Researcher: The target is the head-tail adaptor protein from Hyphomicrobiales.

Target sequence: MSGIGALRHRLTHQTPLEVPDGAGGVARSFISVDMLWGAVEEVSTAYGLGEDRPRAARVLRVTVRAPNTIAAGDRLIHAGRVLAVESIIDADGRGRFHRIRCSEEQA

Starting nanobody, numbered sequentially along the chain: EVQLVESGGGLVQPGGSLRLSCAASGFTFSDYHLSWVRQAPGKGLEWIGRIATSGLTAYNPSLQSLVTISRDNSKNTLYLQMNSLRAEDTATYYCAREEFIDGQFVRYWGQGTTVTVSS

This is the structural model for those sequences.
Amino acid sequence: MSGIGALRHRLTHQTPLEVPDGAGGVARSFISVDMLWGAVEEVSTAYGLGEDRPRAARVLRVTVRAPNTIAAGDRLIHAGRVLAVESIIDADGRGRFHRIRCSEEQA
Amino acid sequence: EVQLVESGGGLVQPGGSLRLSCAASGFTFSDYHLSWVRQAPGKGLEWIGRIATSGLTAYNPSLQSLVTISRDNSKNTLYLQMNSLRAEDTATYYCAREEFIDGQFVRYWGQGTTVTVSS
Repeated sequence: MSGIGALRHRLTHQTPLEVPDGAGGVARSFISVDMLWGAVEEVSTAYGLGEDRPRAARVLRVTVRAPNTIAAGDRLIHAGRVLAVESIIDADGRGRFHRIRCSEEQA
Repeated sequence: EVQLVESGGGLVQPGGSLRLSCAASGFTFSDYHLSWVRQAPGKGLEWIGRIATSGLTAYNPSLQSLVTISRDNSKNTLYLQMNSLRAEDTATYYCAREEFIDGQFVRYWGQGTTVTVSS
């Protein structure tokens, strides 16, 4: 009972859209595009290298069926949690699954 | 210089169809996802859809039955086919190149082409 075949987590796929922020600038909003099923695995806690203190972010690996339209810069919503899509690769070398690296910033 | 030039807009009767074109230059067209976005007078931006480098499309669910996005990489051209047009489809239509650089999503916009649906 393991591996990629257990795609049982519901994911909402969102893509960014630029909107005016009412103060002369531009904000990014996200709109829902689709729902799909995936496997979600926690990989590690990554630290942003910066000035004084690393900022922790959870790194997750999400596996979904190919084809799909998920792109870097999109979001996946899992159980109310926001997973920022950073990169996508062919999980099995046969074009059947994508492995998506996501981050969730800890507050 | 990255350029995206929309064309094919104009006045069309309700119930009609229209195909918009977006001619691209200044970048390797086949390497990028592309999208269409529209803005009706007095309203915000409405995302129409995306076509991936693979040719796979995703659409705004509210528009899915009315629109088709395609690309011809040999002509560096993106298309939007619209059918059964109504007055509510009156808008400026923009094509855009999508890019993710340094952790940021960016759209490079064309100038837009105006579609007016009026009897």

Modeller: All structures and binding outcomes here are predictions, with no measured affinities behind them.

Researcher: What does R50A/L56S, in the binder's CDR2, do?

Modeller: It is expected to hurt badly. In the starting design, R50 forms a salt bridge with target D74 and hydrogen bonds to target T15 and the T69 backbone, while L56 rests on target P67, N68 and T69. The variant has no reliable pose. Both shorter side chains probably give up contacts, but their effects can't be separated.

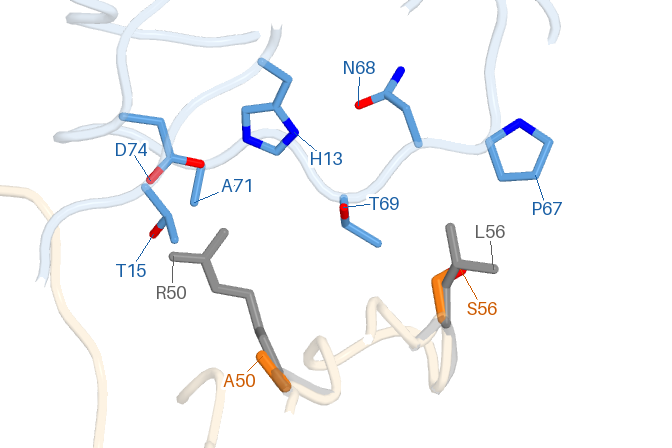
R50A/L56S is overlaid on the starting pose, with old side chains gray, new ones orange and target residues, including T15, T69 and D74, blue. The close-ups each come from a single predicted structure, whose polar contacts are dashed; the description keeps to bonds found in a majority of the models.

Researcher: And R50T/F105Y?

Modeller: This variant is expected to be a much weaker binder than the start, and its placement is uncertain. Threonine lacks arginine's reach and charge. In CDR3, F105 lies against target P16 and G73 and makes a backbone hydrogen bond to target R28. Tyrosine adds a hydroxyl there, though losing R50 could be explanation enough.

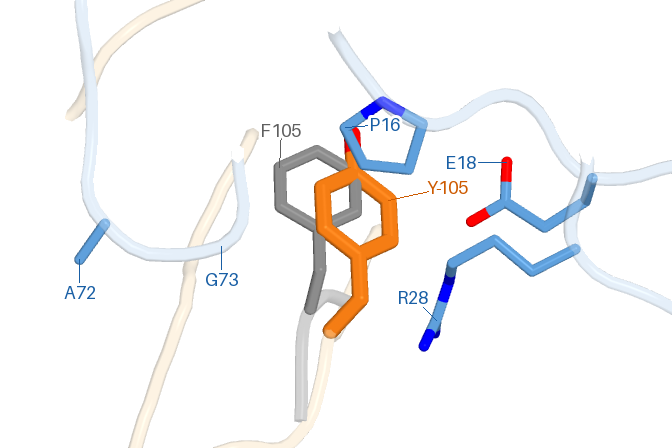
F105Y is laid onto the starting pose near target P16, R28 and G73.

Researcher: How about T57A/F105M?

Modeller: The pair is expected to help greatly, and it becomes the incumbent. Binder position 57, in CDR2, only grazes target T69 before and after. M105 keeps phenylalanine's contacts with target P16, G73 and R28, so the contacts don't explain the gain. Flexible methionine may fit this surface better than a rigid ring, but neither mutation can be credited alone.

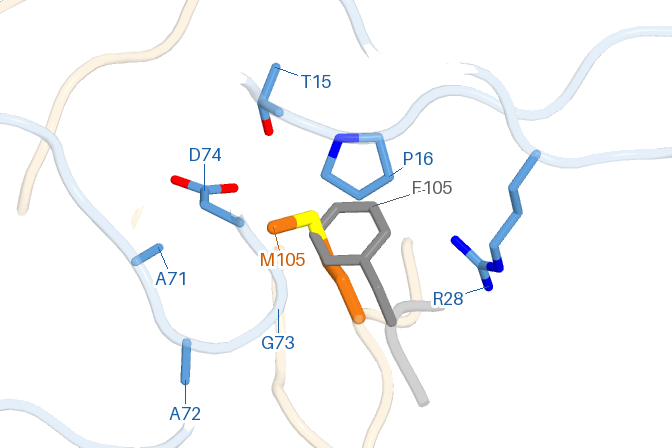
F105M is shown with target P16, R28 and G73.

Researcher: What happens with L56D on that background?

Modeller: Expect a far weaker binder. Leucine spans the target loop at P67, N68 and T69, whereas aspartate touches only P67. It covers less surface, and its carboxylate probably pays a price for shedding water with no positive partner to compensate.

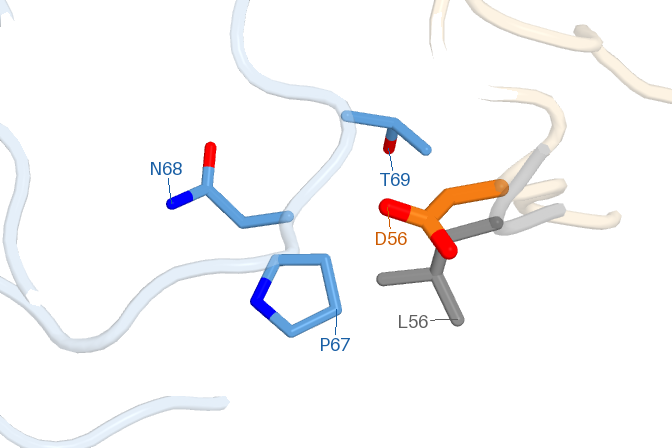
L56D sits beside target P67, N68 and T69.

Researcher: What about M105A?

Modeller: It is expected to hurt severely. No dependable pose emerges, but a lone methyl group is unlikely to replace methionine's packing against target P16 and G73. Alanine could in principle keep the backbone hydrogen bond to target R28, which suggests the side chain itself matters.

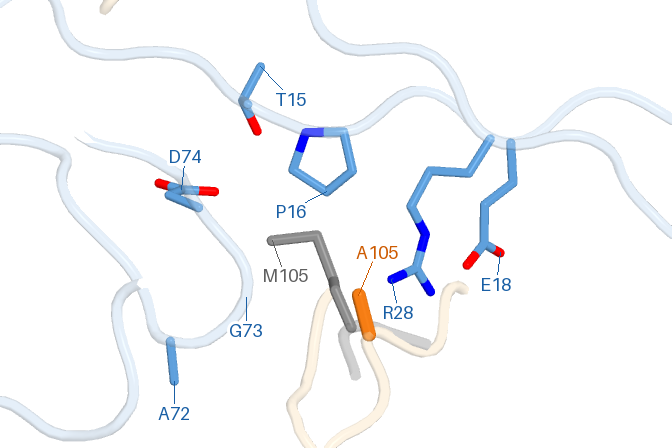
M105A appears with target P16, R28 and G73.

Researcher: And R107Q, also in CDR3?

Modeller: A much weaker binder is expected. In the incumbent, R107 hydrogen bonds to the backbone of target P16, and in the starting model it also pairs with target E18. Glutamine can donate hydrogen bonds but is shorter and neutral, so reach or charge may be what is missing. Its own contacts can't be assigned.

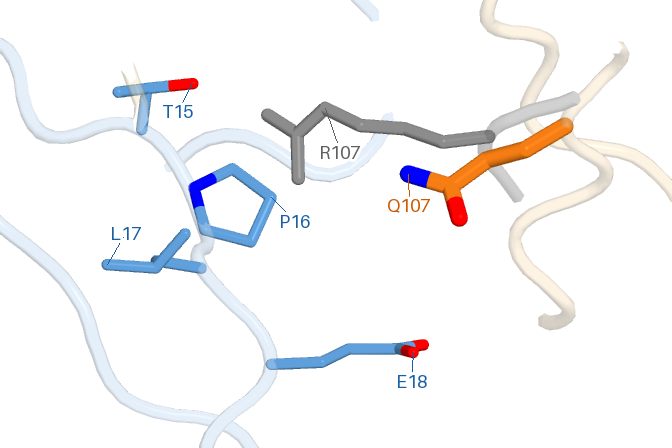
R107Q is drawn beside target P16, L17 and E18.

Researcher: How does R50V/L56Q compare?

Modeller: It is expected to hurt a great deal, and it yields no trustworthy pose. Valine cannot reproduce R50's polar bonds to target T15, T69 and D74. Glutamine puts a polar amide where leucine covers target P67 through T69. Either mutation could contribute.

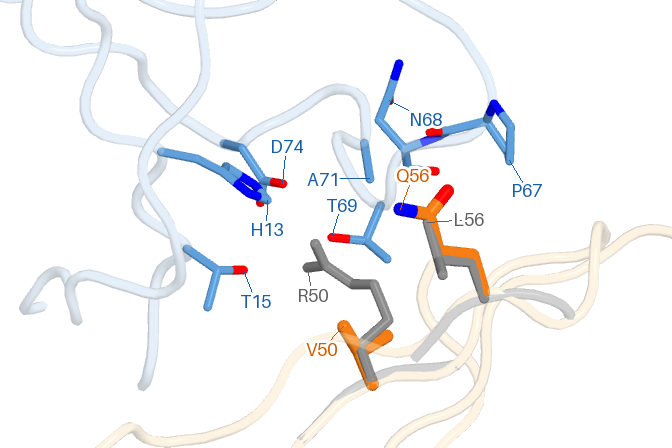
R50V/L56Q is overlaid on the incumbent's pose near target T15, P67, T69 and D74.

Researcher: What does R50N do by itself?

Modeller: That alone is expected to make a far weaker binder. Although asparagine is polar, it has no charge to pair with target D74 and is probably too short to link target T15 and T69. The pose is unresolved, but this time the loss can be traced to binder position 50.

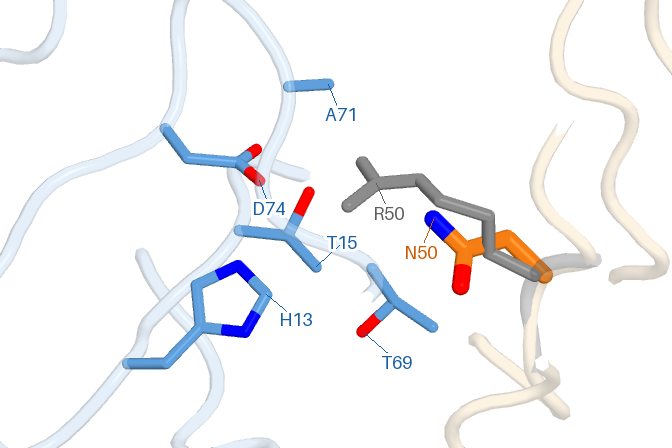
R50N is placed on the incumbent's pose with target T15, T69 and D74.

Researcher: What about L34F, in CDR1?

Modeller: This variant is expected to be a stronger binder, so L34F joins T57A/F105M in the incumbent. Neither leucine nor phenylalanine touches the target consistently, so direct contacts offer no explanation. The larger side chain might fill space within the nanobody and steady its binding loops, but that is an inference.

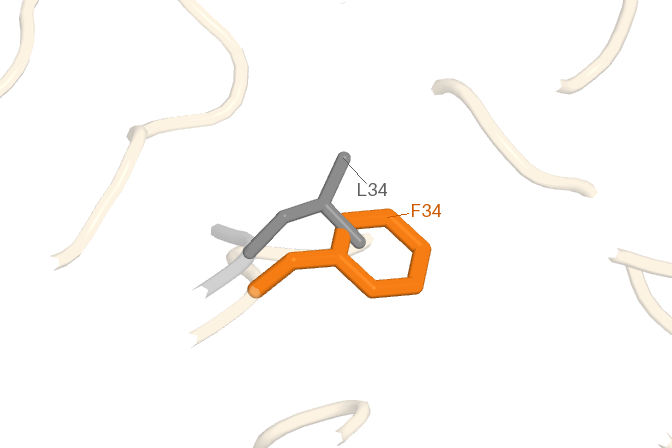
L34F is shown with no target residue near enough to draw.

Researcher: And A58L, in CDR2?

Modeller: It is expected to hurt. Alanine sits against target T69, and leucine keeps that contact while also reaching target V33 and D34. Touching more residues need not mean a better fit: the added bulk may crowd the interface or shield the target's charged D34 from water.

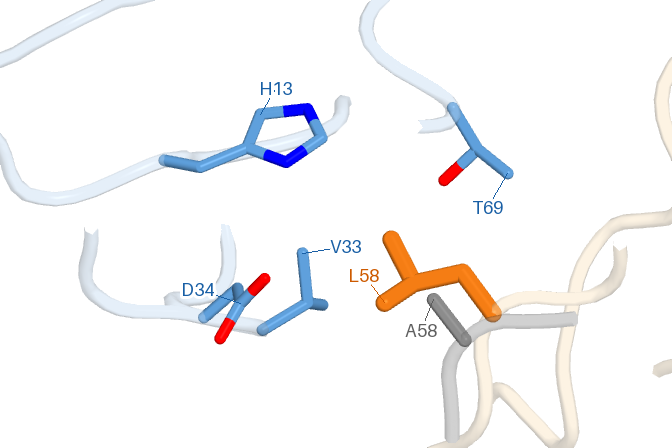
A58L is shown among target V33, D34 and T69.

Researcher: How does R50F fare?

Modeller: It is expected to be a much weaker binder, with no settled pose. Phenylalanine is large, but its ring supplies neither the salt bridge to target D74 nor the hydrogen bonds to target T15 and T69. Size alone apparently cannot stand in for arginine.

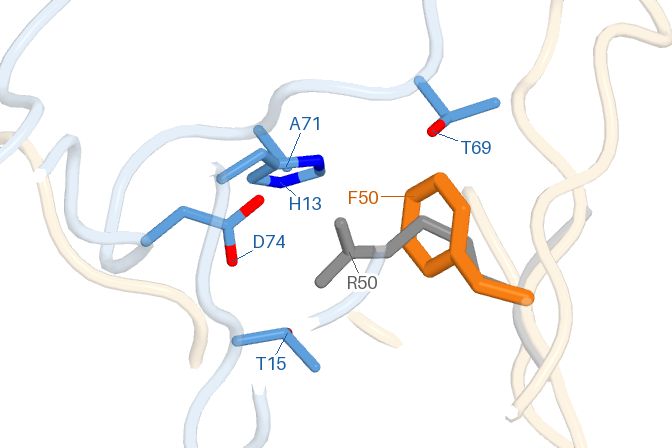
R50F is superimposed on the incumbent's pose near target T15, T69 and D74.

Researcher: What comes of L56S/R107M?

Modeller: Together they are expected to hurt sharply. In the current incumbent, R107 both lies against target E18 and forms a salt bridge with it, besides bonding to the target's P16 backbone. Methionine keeps a long chain without the charged tip, while serine offers less surface than L56 to target P67 through T69. With two mutations and no reliable pose, the blame can't be divided.

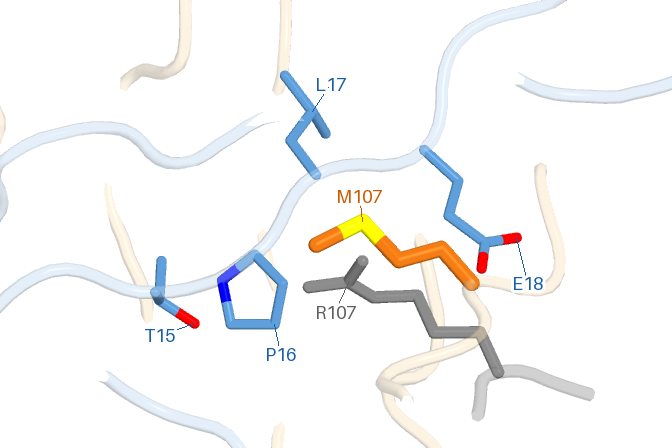
R107M appears beside target P16, L17 and E18.

Researcher: And F100L/Q104W, both in CDR3?

Modeller: The expectation is a far weaker binder. F100 lies on target A72, G73 and E86, whereas Q104 only brushes target R28. Leucine may cover that patch less well than a flat ring, or tryptophan may be hard to accommodate. The variant can't be placed well enough to tell.

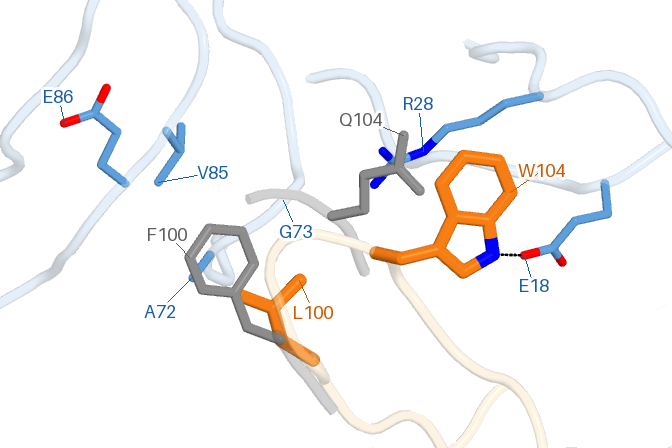
F100L/Q104W is drawn with target R28, A72, G73 and E86.

Researcher: What about A58L/F100W?

Modeller: This combination is expected to hurt heavily, and its binding geometry is unclear. A58L, next to target T69, is already unfavorable alone. The larger drop here suggests that tryptophan's double ring also fits poorly over target A72, G73 and E86, although F100W is not seen separately.

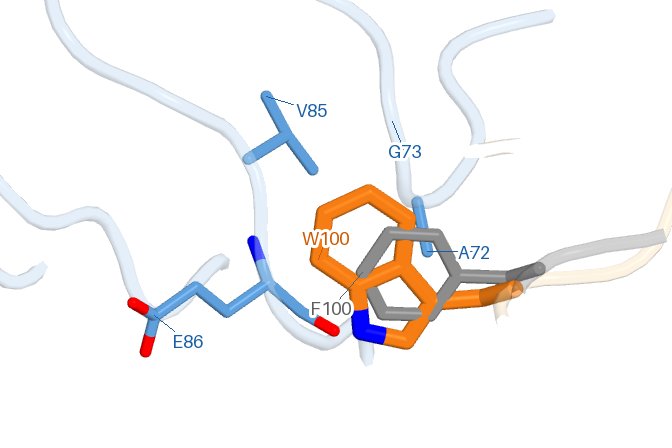
F100W is shown near target A72, G73, V85 and E86.

Researcher: What does M105Q do?

Modeller: It is expected to give a much weaker binder. Glutamine still touches target P16 and gains hydrogen bonds to target D74 and the A72 backbone, but methionine's backbone bond to target R28 is gone. Elsewhere, binder F100 loses target E86, and binder R107 loses its packing and salt bridge with target E18. The new bonds may draw CDR3 out of position, costing more than they return.

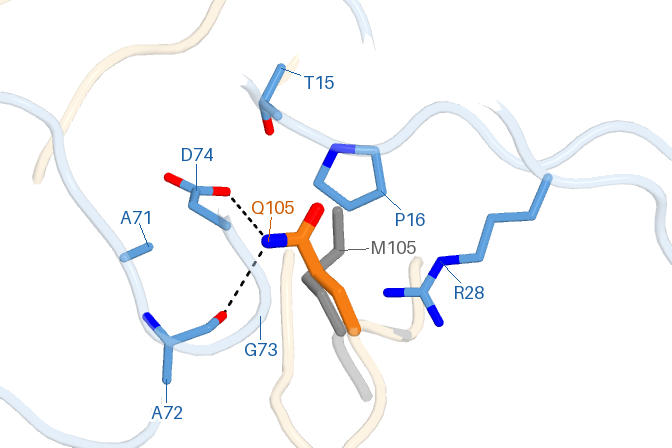
M105Q is shown with target P16, R28, A72 and D74.

Researcher: How about L56A/R107D?

Modeller: Expect it to hurt badly. Alanine trims the side chain covering target P67, N68 and T69, and aspartate puts a negative charge where arginine pairs with target E18. Lost packing and charge repulsion are both plausible, though there is no firm pose to confirm either.

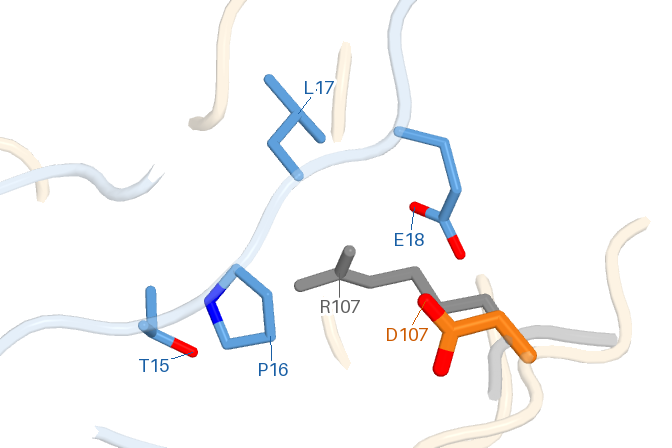
R107D is laid onto the incumbent's pose beside target P16 and E18.

Researcher: And A58G/F100Y?

Modeller: That variant is expected to be a far weaker binder. Glycine hardly reaches target T69, where alanine rests, and tyrosine keeps target A72 and G73 but loses E86. Binder R107 also stops packing against target E18. New contacts, from binder R50 to target A71 and from binder W109 to target E18, apparently don't compensate. The interface seems to shift, and either mutation could be responsible.

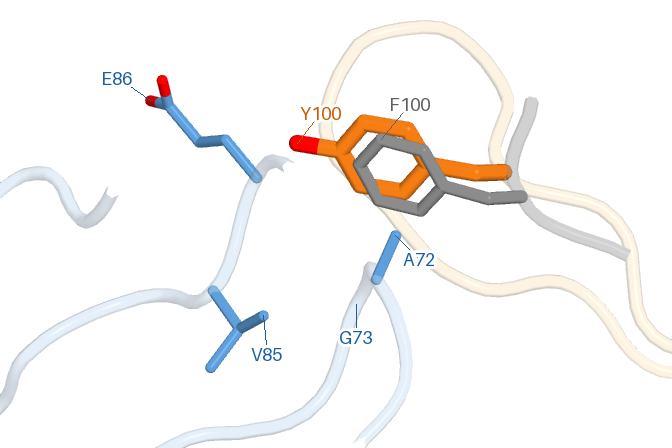
F100Y appears with target A72, G73, V85 and E86.

Researcher: What is the outcome for M105N?

Modeller: It is expected to hurt greatly, leaving no convincing pose. The incumbent's methionine lies against target P16 while its backbone bonds to target R28. Shorter, polar asparagine is probably a poor partner for the proline ring, consistent with the losses for alanine and glutamine.

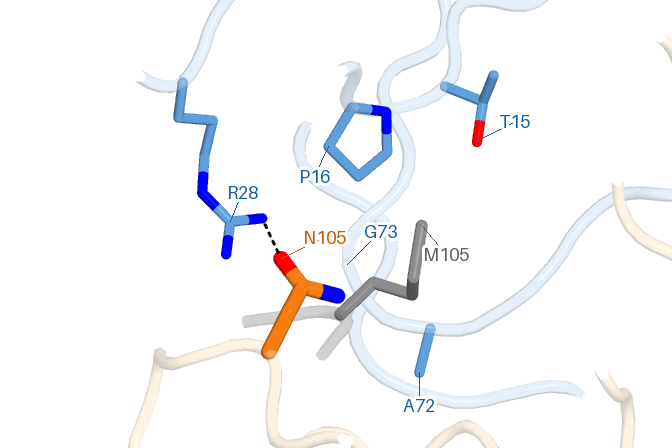
M105N is drawn near target P16, R28 and G73.

Researcher: Which design ranks highest overall?

Modeller: The one carrying L34F/T57A/F105M. It is expected to be a much stronger binder than the start, with moderate confidence in its modelled interface.

Its sequence is: EVQLVESGGGLVQPGGSLRLSCAASGFTFSDYHFSWVRQAPGKGLEWIGRIATSGLAAYNPSLQSLVTISRDNSKNTLYLQMNSLRAEDTATYYCAREEFIDGQMVRYWGQGTTVTVSS

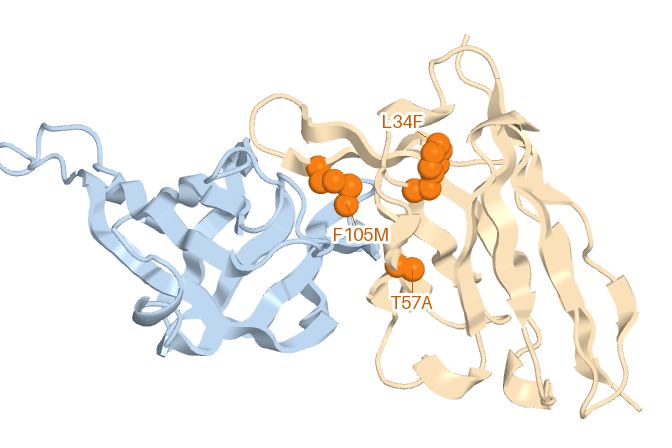
The whole final complex has the target in pale blue, the binder in pale orange and the L34F/T57A/F105M side chains as orange spheres.

Researcher: What does this target want from a binder?

Modeller: The predictions favor two arginines set among nonpolar contacts. Binder R50 links target T15, T69 and D74, and binder R107 engages target E18 and the P16 backbone. Every variant replacing either ranks far lower.

For packing, they favor leucine at binder position 56 against target P67 through T69, a small alanine at 58 against target T69, and methionine at 105 against target P16. Phenylalanine looks best at 100, over target A72, G73 and E86, though its replacements all come paired with other mutations. Binder F34 seems to help indirectly, and A57 is carried along without separate evidence. In the final model, framework residues V37, L45 and W47 gather around target L17, and binder H33 touches target A71, but no variant probes them.

The predictions argue against removing either arginine, placing aspartate at binder position 56, enlarging 58 to leucine, or making 105 small or polar, even when a substitution adds contacts of its own.